The target is a bacterial TetR/AcrR family transcriptional regulator.

Target sequence: MPRVKLFDQEEAVSRAMELFWEKGYESTSLSDLTAHLGIGKGSFYATFGSKEQLFQRCIEKYTEASLPFLDIALDADADLPVALQKLLESYVEGLMNDDKRRGCFMANSCALVNTQGPGIDKIINAHYQRIERYLSRSMAQRGVDPSRAQGVSALIITFLIGMSQQSKINRDKAAYLSTVKQIVSLLG

Starting nanobody, numbered sequentially rather than by an antibody scheme: QVQLQESGGGLVQAGGSLRLSCAASGGTLPLATMGWFRQAPGKEREFVAASDWFLKRTYYADSVRGRFTISRDNAKNTVYLEMNSLKPEDTAVYYCAAANWLFGVSDRPKSYQFWGQGTQVTVSS

In silico complex, binder last:
């Protein structure tokens, strides 16, 4: 069944996510998207509905990729504090090894929510709530008191957002690694 | 520590094909990015291809686009490089590279945390 002109929607979502990551939601025009995707405005609207709806699909795709990643990372060590420390340290390493200092896709999106159109705040918040609940459940299933699991999970989310933005201007890796150690100590 | 083990290198005639494999072991974290670099004698190590977990995209250097295909088996922590229409210019040591967190795919070697020991690919005229 040859489809010479078949438009790959999933690839288009991935390409759009890359552009939103680099430029930010508000700064990415419809013309930027159509040029980047190699499609016309009519096709864009027919496929995605709107820029906001495309962004929502990007966030959903990112969230759905994040959960299995976290699941594997947290299951890799029976000692939860060890597994979590390795995960958070890898986040720090990733930000410090990025010469372009792009930051985390979701943290960047969060930082600009007030300058973006209506509805974007709910989309971004839903992502962080899903991650927070996942972390909290993972901790509670491994014996952490549920109230403490919730509190440490919320702290981790705040740290991830804040560190992603701060690391663009403060490159003191040792300080961030020390903060990771402090956060993890709250579990033991 | 994460250890990357390449296989599948060898000698092939121009126009031929090879498939490289790289298996990761020894780590506790998933690898957000896995990819391939190569180094010909007397040249700098150069980017070939990478696969990203979060964007679910594959990336290629211009010199190999359309001829090489990168793929990934997350269950096996393994990345593959299918090399078709090989040219003598593709002769190099091919290195597997990976990182736990990478905020976007990078064509720079210093953005990768883990490296294999390399596998020789030789394309004869």
């Amino acid at each position: 069944m040859p489809r010479v002109k078949l438009f790959d929607q999933e690839e288009a979502v991935s390409r759009a996510m890359e552009l939103f990551w680099e430029k930010g939601y508000e700064s990415t025009s419809l013309s930027d998207l159509t040029a980047h995707l190699g499609i016309g405005k009519g096709s864009f609207y027919a496929t995605f509905g709107s820029k906001e709806q495309l962004f929502q699909r990007c966030i959903e795709k990112y969230t759905e990729a994040s959960l299995p990643f976290l699941d594997i990372a947290l299951d890799a060590d029976a000692d939860l504090p060890v597994a979590l420390q390795k995960l958070l340290e890898s986040y720090v390493e990733g930000l410090m090894n990025d010469d372009k200092r792009r930051g985390c896709f979701m943290a960047n999106s969060c930082a600009l929510v007030n300058t973006q159109g209506p509805g974007i705040d709910k989309i971004i918040n839903a992502h962080y709530q899903r991650i927070e609940r996942y972390l909290s459940r993972s901790m509670a299933q491994r014996g952490v008191d549920p109230s403490r699991a919730q509190g440490v999970s919320a702290l981790i989310i705040t740290f991830l957002i804040g560190m992603s933005q701060q690391s663009k201007i403060n490159r003191d890796k040792a300080a961030y690694l020390s903060t990771v150690k402090q956060i993890v100590s709250l579990l033991g | 520590q994460v250890q990357l083990q390449e296989s599948g290198g060898g000698l092939v005639q121009a126009g031929g094909s090879l498939r490289l494999s790289c298996a990761a072991s020894g780590g506790t974290l998933p690898l957000a990015t896995m990819g391939w670099f190569r180094q010909a004698p007397g040249k700098e190590r150069e980017f070939v291809a990478a696969s990203d977990w979060f964007l679910k995209r594959t990336y290629y250097a211009d010199s190999v686009r359309g001829r090489f295909t990168i793929s990934r088996d997350n269950a096996k922590n393994t990345v593959y490089l299918e090399m078709n229409s090989l040219k003598p210019e593709d002769t190099a040591v091919y290195y597997c590279a990976a990182a736990n967190w990478l905020f976007g795919v990078s064509d720079r070697p210093k953005s990768y945390q883990f490296w294999g020991q390399g596998t020789q690919v030789t394309v004869s005229s």

All structures and binding effects described here were computed, and none was measured.

## Mutant 1: F54E+S111F

F54E+S111F was predicted to weaken binding greatly compared with the starting design, the first reference. The binder's F54, in CDR2, had rested against the target's Y62, A65, S66 and F69, while S111, in CDR3, only grazed target N97. The mutant could not be placed reliably, so there were no new contacts to examine. A carboxylate would plausibly suit that largely nonpolar patch poorly, but the two swaps could not be separated.

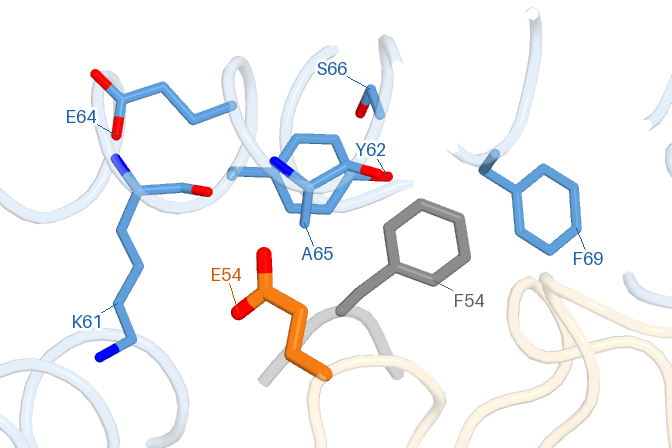
F54E overlaid on the reference pose near target Y62, A65, S66 and F69, with the old side chain gray, the new one orange and target residues blue. Throughout, dashed lines are the polar contacts of just the one model drawn; the text counts only contacts that most of the models share.

## Mutant 2: L55Y+R108V

Of the reference and L55Y+R108V, the better predicted binder was the reference, by far. In CDR2, L55 had nestled against the target's M17 and W21, its backbone hydrogen-bonded to S14. The tyrosine lay against target P68 instead, in a shifted pose that also loosened the binder's W53 and F54. In CDR3, valine gave up R108's salt bridge to target D99. The leucine's niche may be too small for a ring, though the lost charge could also have mattered.

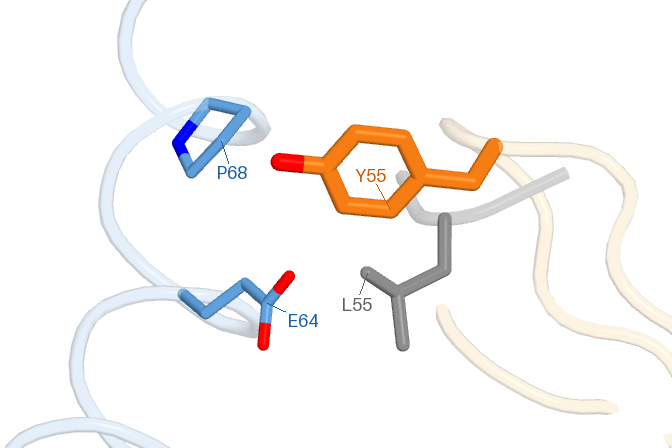
L55Y near target E64 and P68, with the old binder overlaid on the new pose.

## Mutant 3: L55R+R57N

The L55R+R57N complex was predicted to be much weaker than the reference. The binder's R57 had formed salt bridges with target E11 and E18 and lain along S14 and R15. Asparagine cannot form such bridges, and arginine at 55 would bring charge to the hydrophobic M17 and W21. Either could have hurt, but no trustworthy pose emerged to show how.

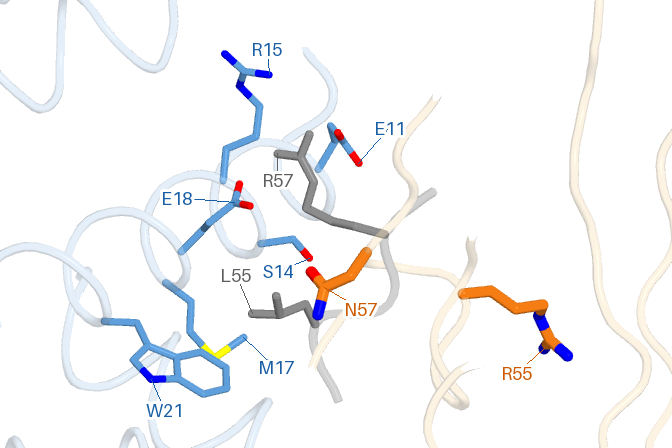
L55R+R57N overlaid on the reference pose beside target E11, S14, R15, M17, E18 and W21.

## Mutant 4: P30Y+F54H

The models suggested that P30Y+F54H weakened binding severely. P30, in CDR1, had fitted against the target's F69, I72 and A73, and the binder's F54 met F69 too. Again the pose was unresolved. I suspect that a bulkier residue at 30 and a more polar ring at 54 disturbed the fit around that shared phenylalanine.

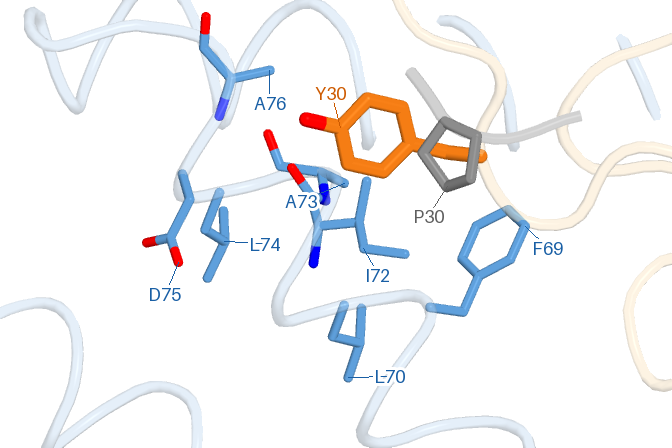
P30Y overlaid on the reference pose near target F69, I72, A73 and A76.

## Mutant 5: P30Y+R108N

Between P30Y+R108N and the reference, the prediction favored the reference. The tyrosine kept target F69 and A73, left I72 and hydrogen-bonded to the backbone of K86. The binder's neighboring L29 lost target K86 and L87, as though crowded out, and W53 lost its packing against target A65. N108 reached target D99 with a hydrogen bond in place of the salt bridge. The new polar contacts, including one from binder S111 to the backbone of target N97, apparently did not cover these losses.

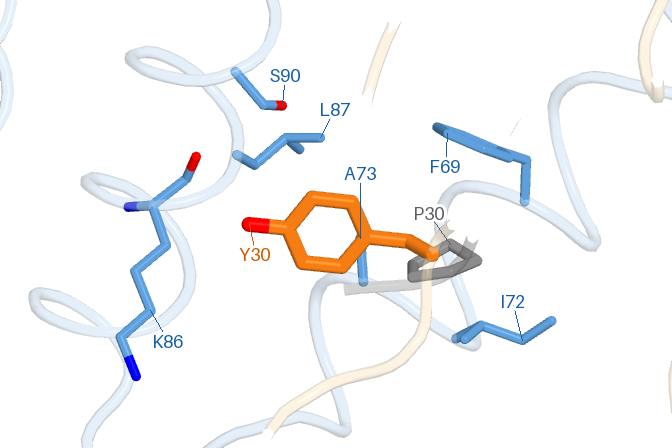
P30Y among target F69, I72, A73, K86 and L87.

## Mutant 6: R57Y+W101S

With R57Y+W101S, the complex was expected to hold less tightly than the reference. W101, in CDR3, had covered the target's F69, L87, S90 and Y91 and hydrogen-bonded to S90, whereas serine only brushed S90 and G94. Y57 traded the salt bridges for a hydrogen bond to target R15, and the binder's Y59 lost target E18. Emptying the hydrophobic site at 101 seemed the likelier cost, although this pair did not isolate it.

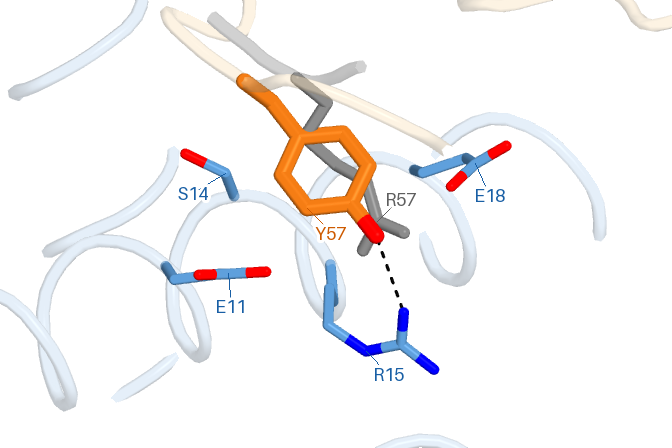
R57Y beside target E11, S14, R15 and E18.

## Mutant 7: Y59N+W101V

Y59N+W101V was predicted to reduce binding sharply. Valine still touched target F69, S90 and Y91 but fell short of L87. In CDR2, Y59 had leaned on and hydrogen-bonded to target E18, while asparagine found no lasting partner. The binder's R57 also lost its bridge to target E11. Both side chains had shrunk, probably thinning the interface in two places at once.

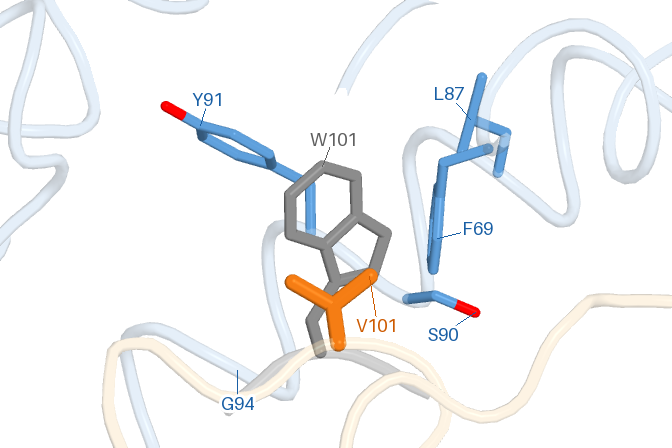
W101V among target F69, L87, S90, Y91 and G94.

## Mutant 8: W101F

Of the reference and W101F, the better predicted binder was the mutant, which became the new reference. Phenylalanine retained the packing against target F69, L87, S90 and Y91 without the hydrogen bond to S90, and the backbone of binder V105 gained a bond to target R102. Taken with the serine and valine mutants, this suggested a site that wants an aromatic ring but has no need of the indole nitrogen.

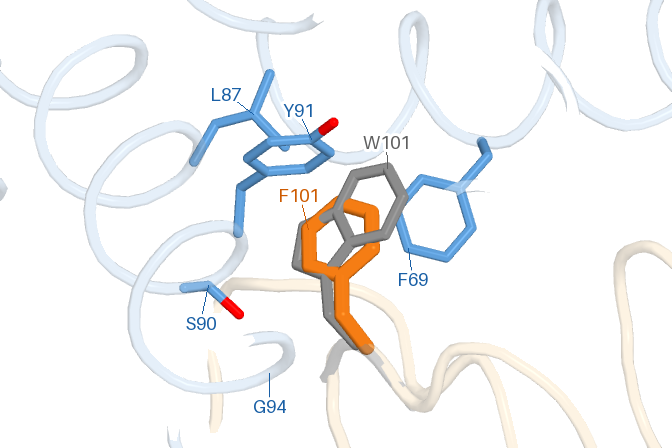
W101F among target F69, L87, S90, Y91 and G94.

## Mutant 9: F103G

The F103G complex was modelled as less tightly bound than the reference. The binder's F103, in CDR3, had sat among the target's W21, Y91, G94, L95, G103 and C104. Glycine preserved only the backbone hydrogen bond to target R102, and the binder's F101 slipped off target L87. The ring thus seemed both to fill a hydrophobic pocket and to steady its own loop.

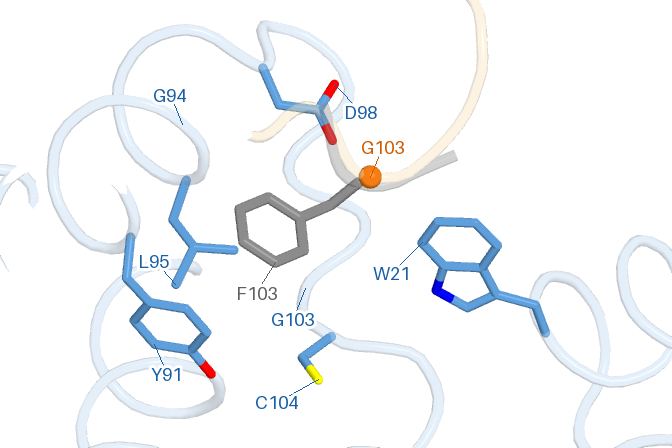
F103G beside target W21, Y91, G94, L95 and C104.

## Mutant 10: W53M

The calculation indicated that W53M weakened binding. The binder's W53 had spread over target A65, P68, F69 and I72 and hydrogen-bonded to the backbone of A65. Methionine made no persistent contact, and binder A32 lost target F69. Hydrophobicity alone was apparently not enough here, where a broad, rigid ring could lie along the helix.

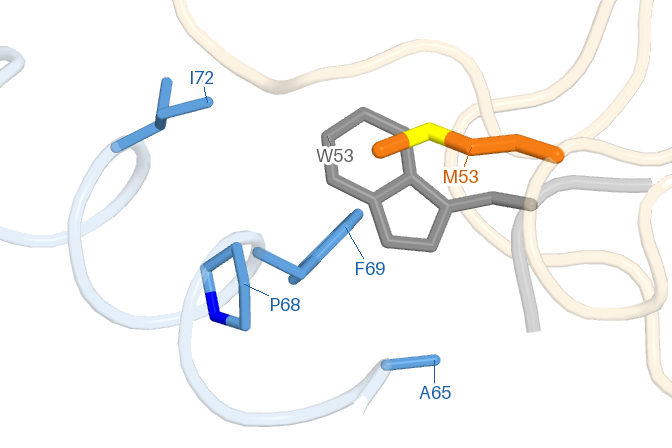
W53M near target A65, P68, F69 and I72.

## Mutant 11: S111Y

Set against S111Y, the reference was the stronger predicted binder. Tyrosine, like serine, merely skimmed target N97. Elsewhere, the binder's F101 and L102 picked up target G94 and F69, respectively, while W53, L55 and K56 lost packing against target A65, W21 and K61. The binder may have tilted away from CDR2, but the contacts at 111 did not explain the result.

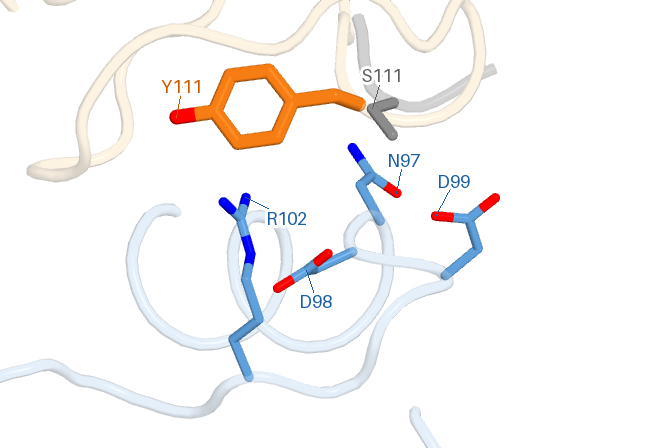
S111Y near target N97, D98, D99 and R102.

## Mutant 12: P30L

The P30L complex was predicted to be far weaker than the reference. Leucine kept target F69 and A73 but missed I72, the binder's L29 lost target L87, and V105 lost its backbone bond to target R102. This lone swap echoed the CDR1 losses seen with tyrosine. Proline's compact ring and restricted backbone probably shape the loop so that both 29 and 30 can reach the target.

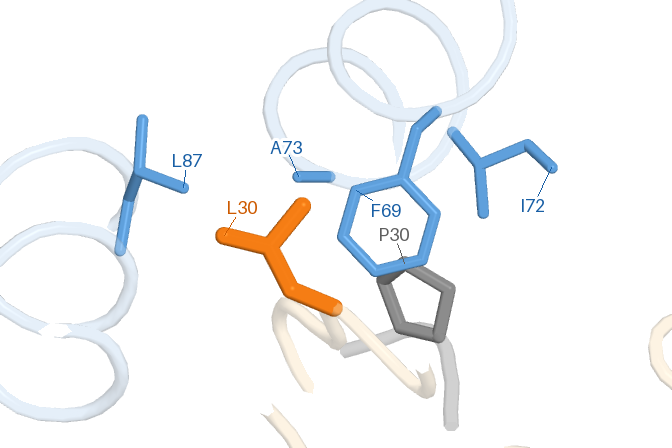
P30L beside target F69, I72, A73 and L87.

## Mutant 13: L31S+S106G

L31S+S106G was expected to weaken binding substantially. The binder's L31 and S106 had been only marginally in touch with target F69 and R102, respectively. S31 actually met F69 more fully, while G106 had no stable contact. However, the binder's L29, A32 and W53 lost packing against target K86, F69 and A65. The original residues may have supported the loop conformations, which direct contacts would not reveal.

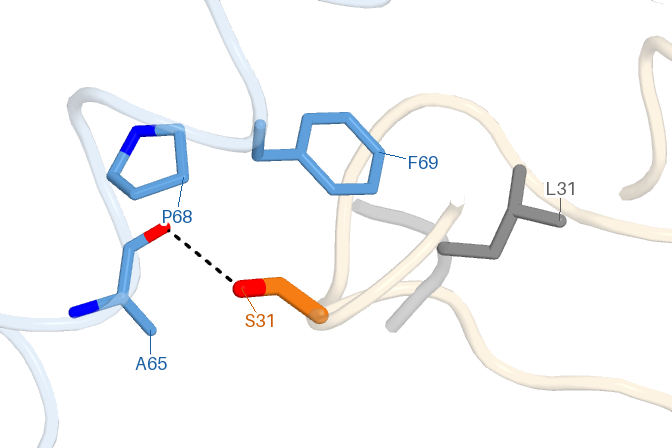
L31S near target A65, P68 and F69, with the old binder overlaid on the new pose.

## Mutant 14: N100V+V105I

Between the reference and N100V+V105I, the prediction favored the mutant, and both CDR3 swaps were carried forward. V100 lay against target S90, as the asparagine had. I105 kept the backbone hydrogen bond to target R102 and now also reached E18. A little more nonpolar surface, added without disturbing existing contacts, could account for the gain, though neither swap was tested alone.

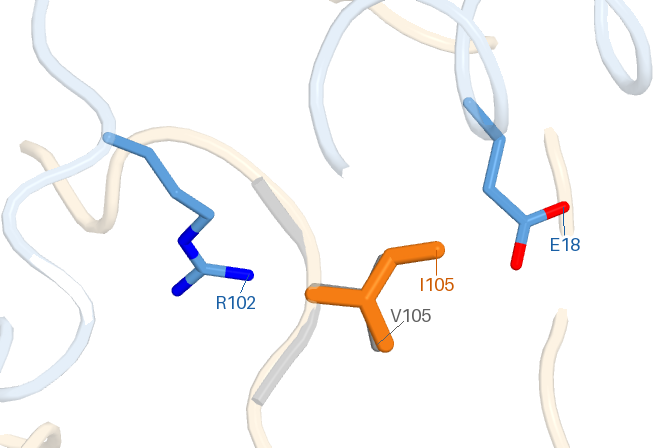
V105I beside target E18 and R102.

## Mutant 15: K56V+R57L

The K56V+R57L complex was predicted to hold more tightly than the reference, and replaced it. V56 stayed against target K61 and added a backbone hydrogen bond to S14. L57 remained along target S14 and R15 without the salt bridges to E11 and E18, and binder Y59 lost its packing against E18. Both original side chains had been positive and close to positive target residues, so relief of repulsion may have outweighed the lost bridges. The earlier uncharged swaps at 57 had come with changes at 55 or 101, which could have masked any benefit.

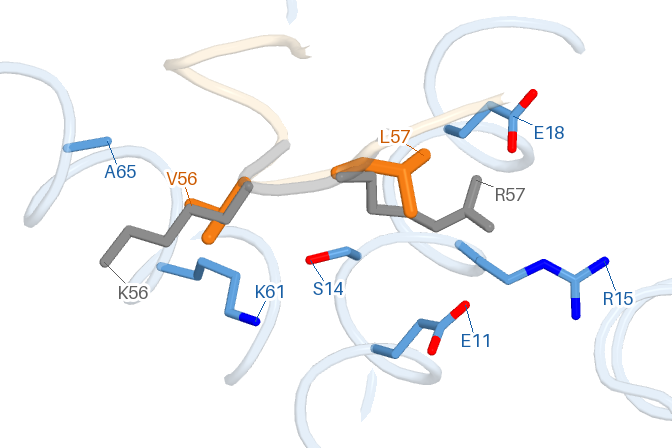
K56V+R57L near target E11, S14, R15, E18 and K61.

## Mutant 16: T28I+G104E

The models indicated that T28I+G104E weakened binding markedly. In CDR1, T28 had rested on target A76, whereas isoleucine only grazed I72 and A76. The binder's G104 had lightly touched target W21 and R102, and glutamate leaned on R102 without forming a salt bridge. Although binder Y59 regained target E18, V56 lost its bond to S14, I105 lost E18 and W53 lost packing against A65. Replacing glycine may have strained CDR3, but the swap at 28 could equally have contributed.

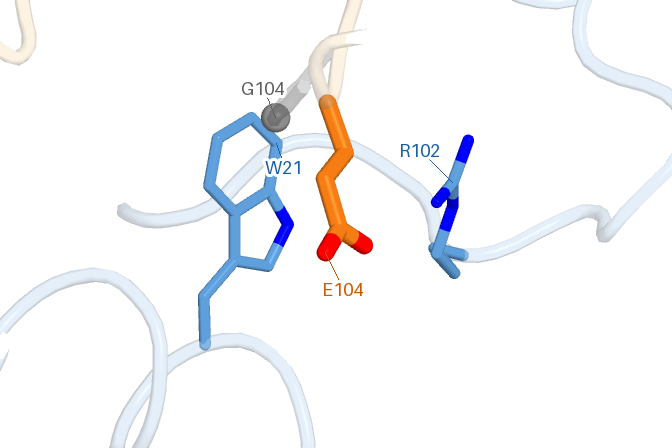
G104E beside target W21 and R102.

## The final design

The best design was mutant 15, carrying K56V+R57L+N100V+W101F+V105I. It had a confidently modelled interface and was predicted to bind far better than the starting nanobody.

Final sequence: QVQLQESGGGLVQAGGSLRLSCAASGGTLPLATMGWFRQAPGKEREFVAASDWFLVLTYYADSVRGRFTISRDNAKNTVYLEMNSLKPEDTAVYYCAAAVFLFGISDRPKSYQFWGQGTQVTVSS

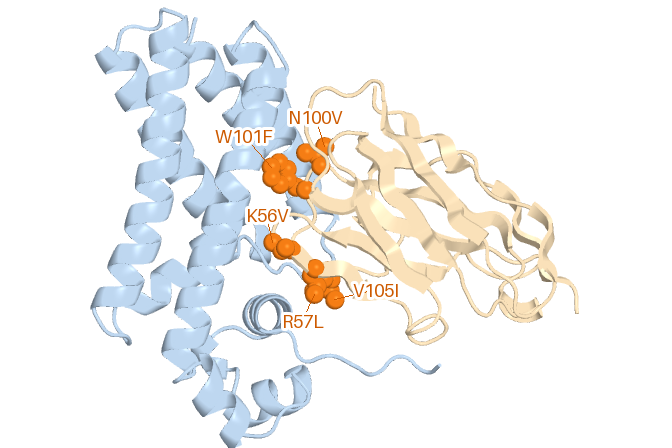
The whole final complex, with the target pale blue, the binder pale orange and the side chains that differ from the start as orange spheres.

## What this target wants

The predictions favored a hydrophobic, largely aromatic interface centered on target F69, surrounded by the binder's P30, W53, F54 and F101, with F103 filling the pocket by target W21, Y91 and L95. Single swaps supported proline at 30, tryptophan at 53 and phenylalanine at 101 and 103. Paired swaps gave less direct support for phenylalanine at 54, leucine at 55, and aliphatic side chains at 56, 57, 100 and 105.

Around that core, the favored design kept backbone hydrogen bonds to target S14 and R102, and salt bridges from binder R108 and K110 to target D99. The bridges to target E11 and E18 appeared dispensable. The predictions argued against shrinking the aromatic anchors to small or flexible residues, replacing P30 with something larger, or adding a ring at 111. More tentatively, they disfavored polar side chains at 54 and 55, and changes at lightly contacting positions such as 31 and 104, which may hold the loops in shape.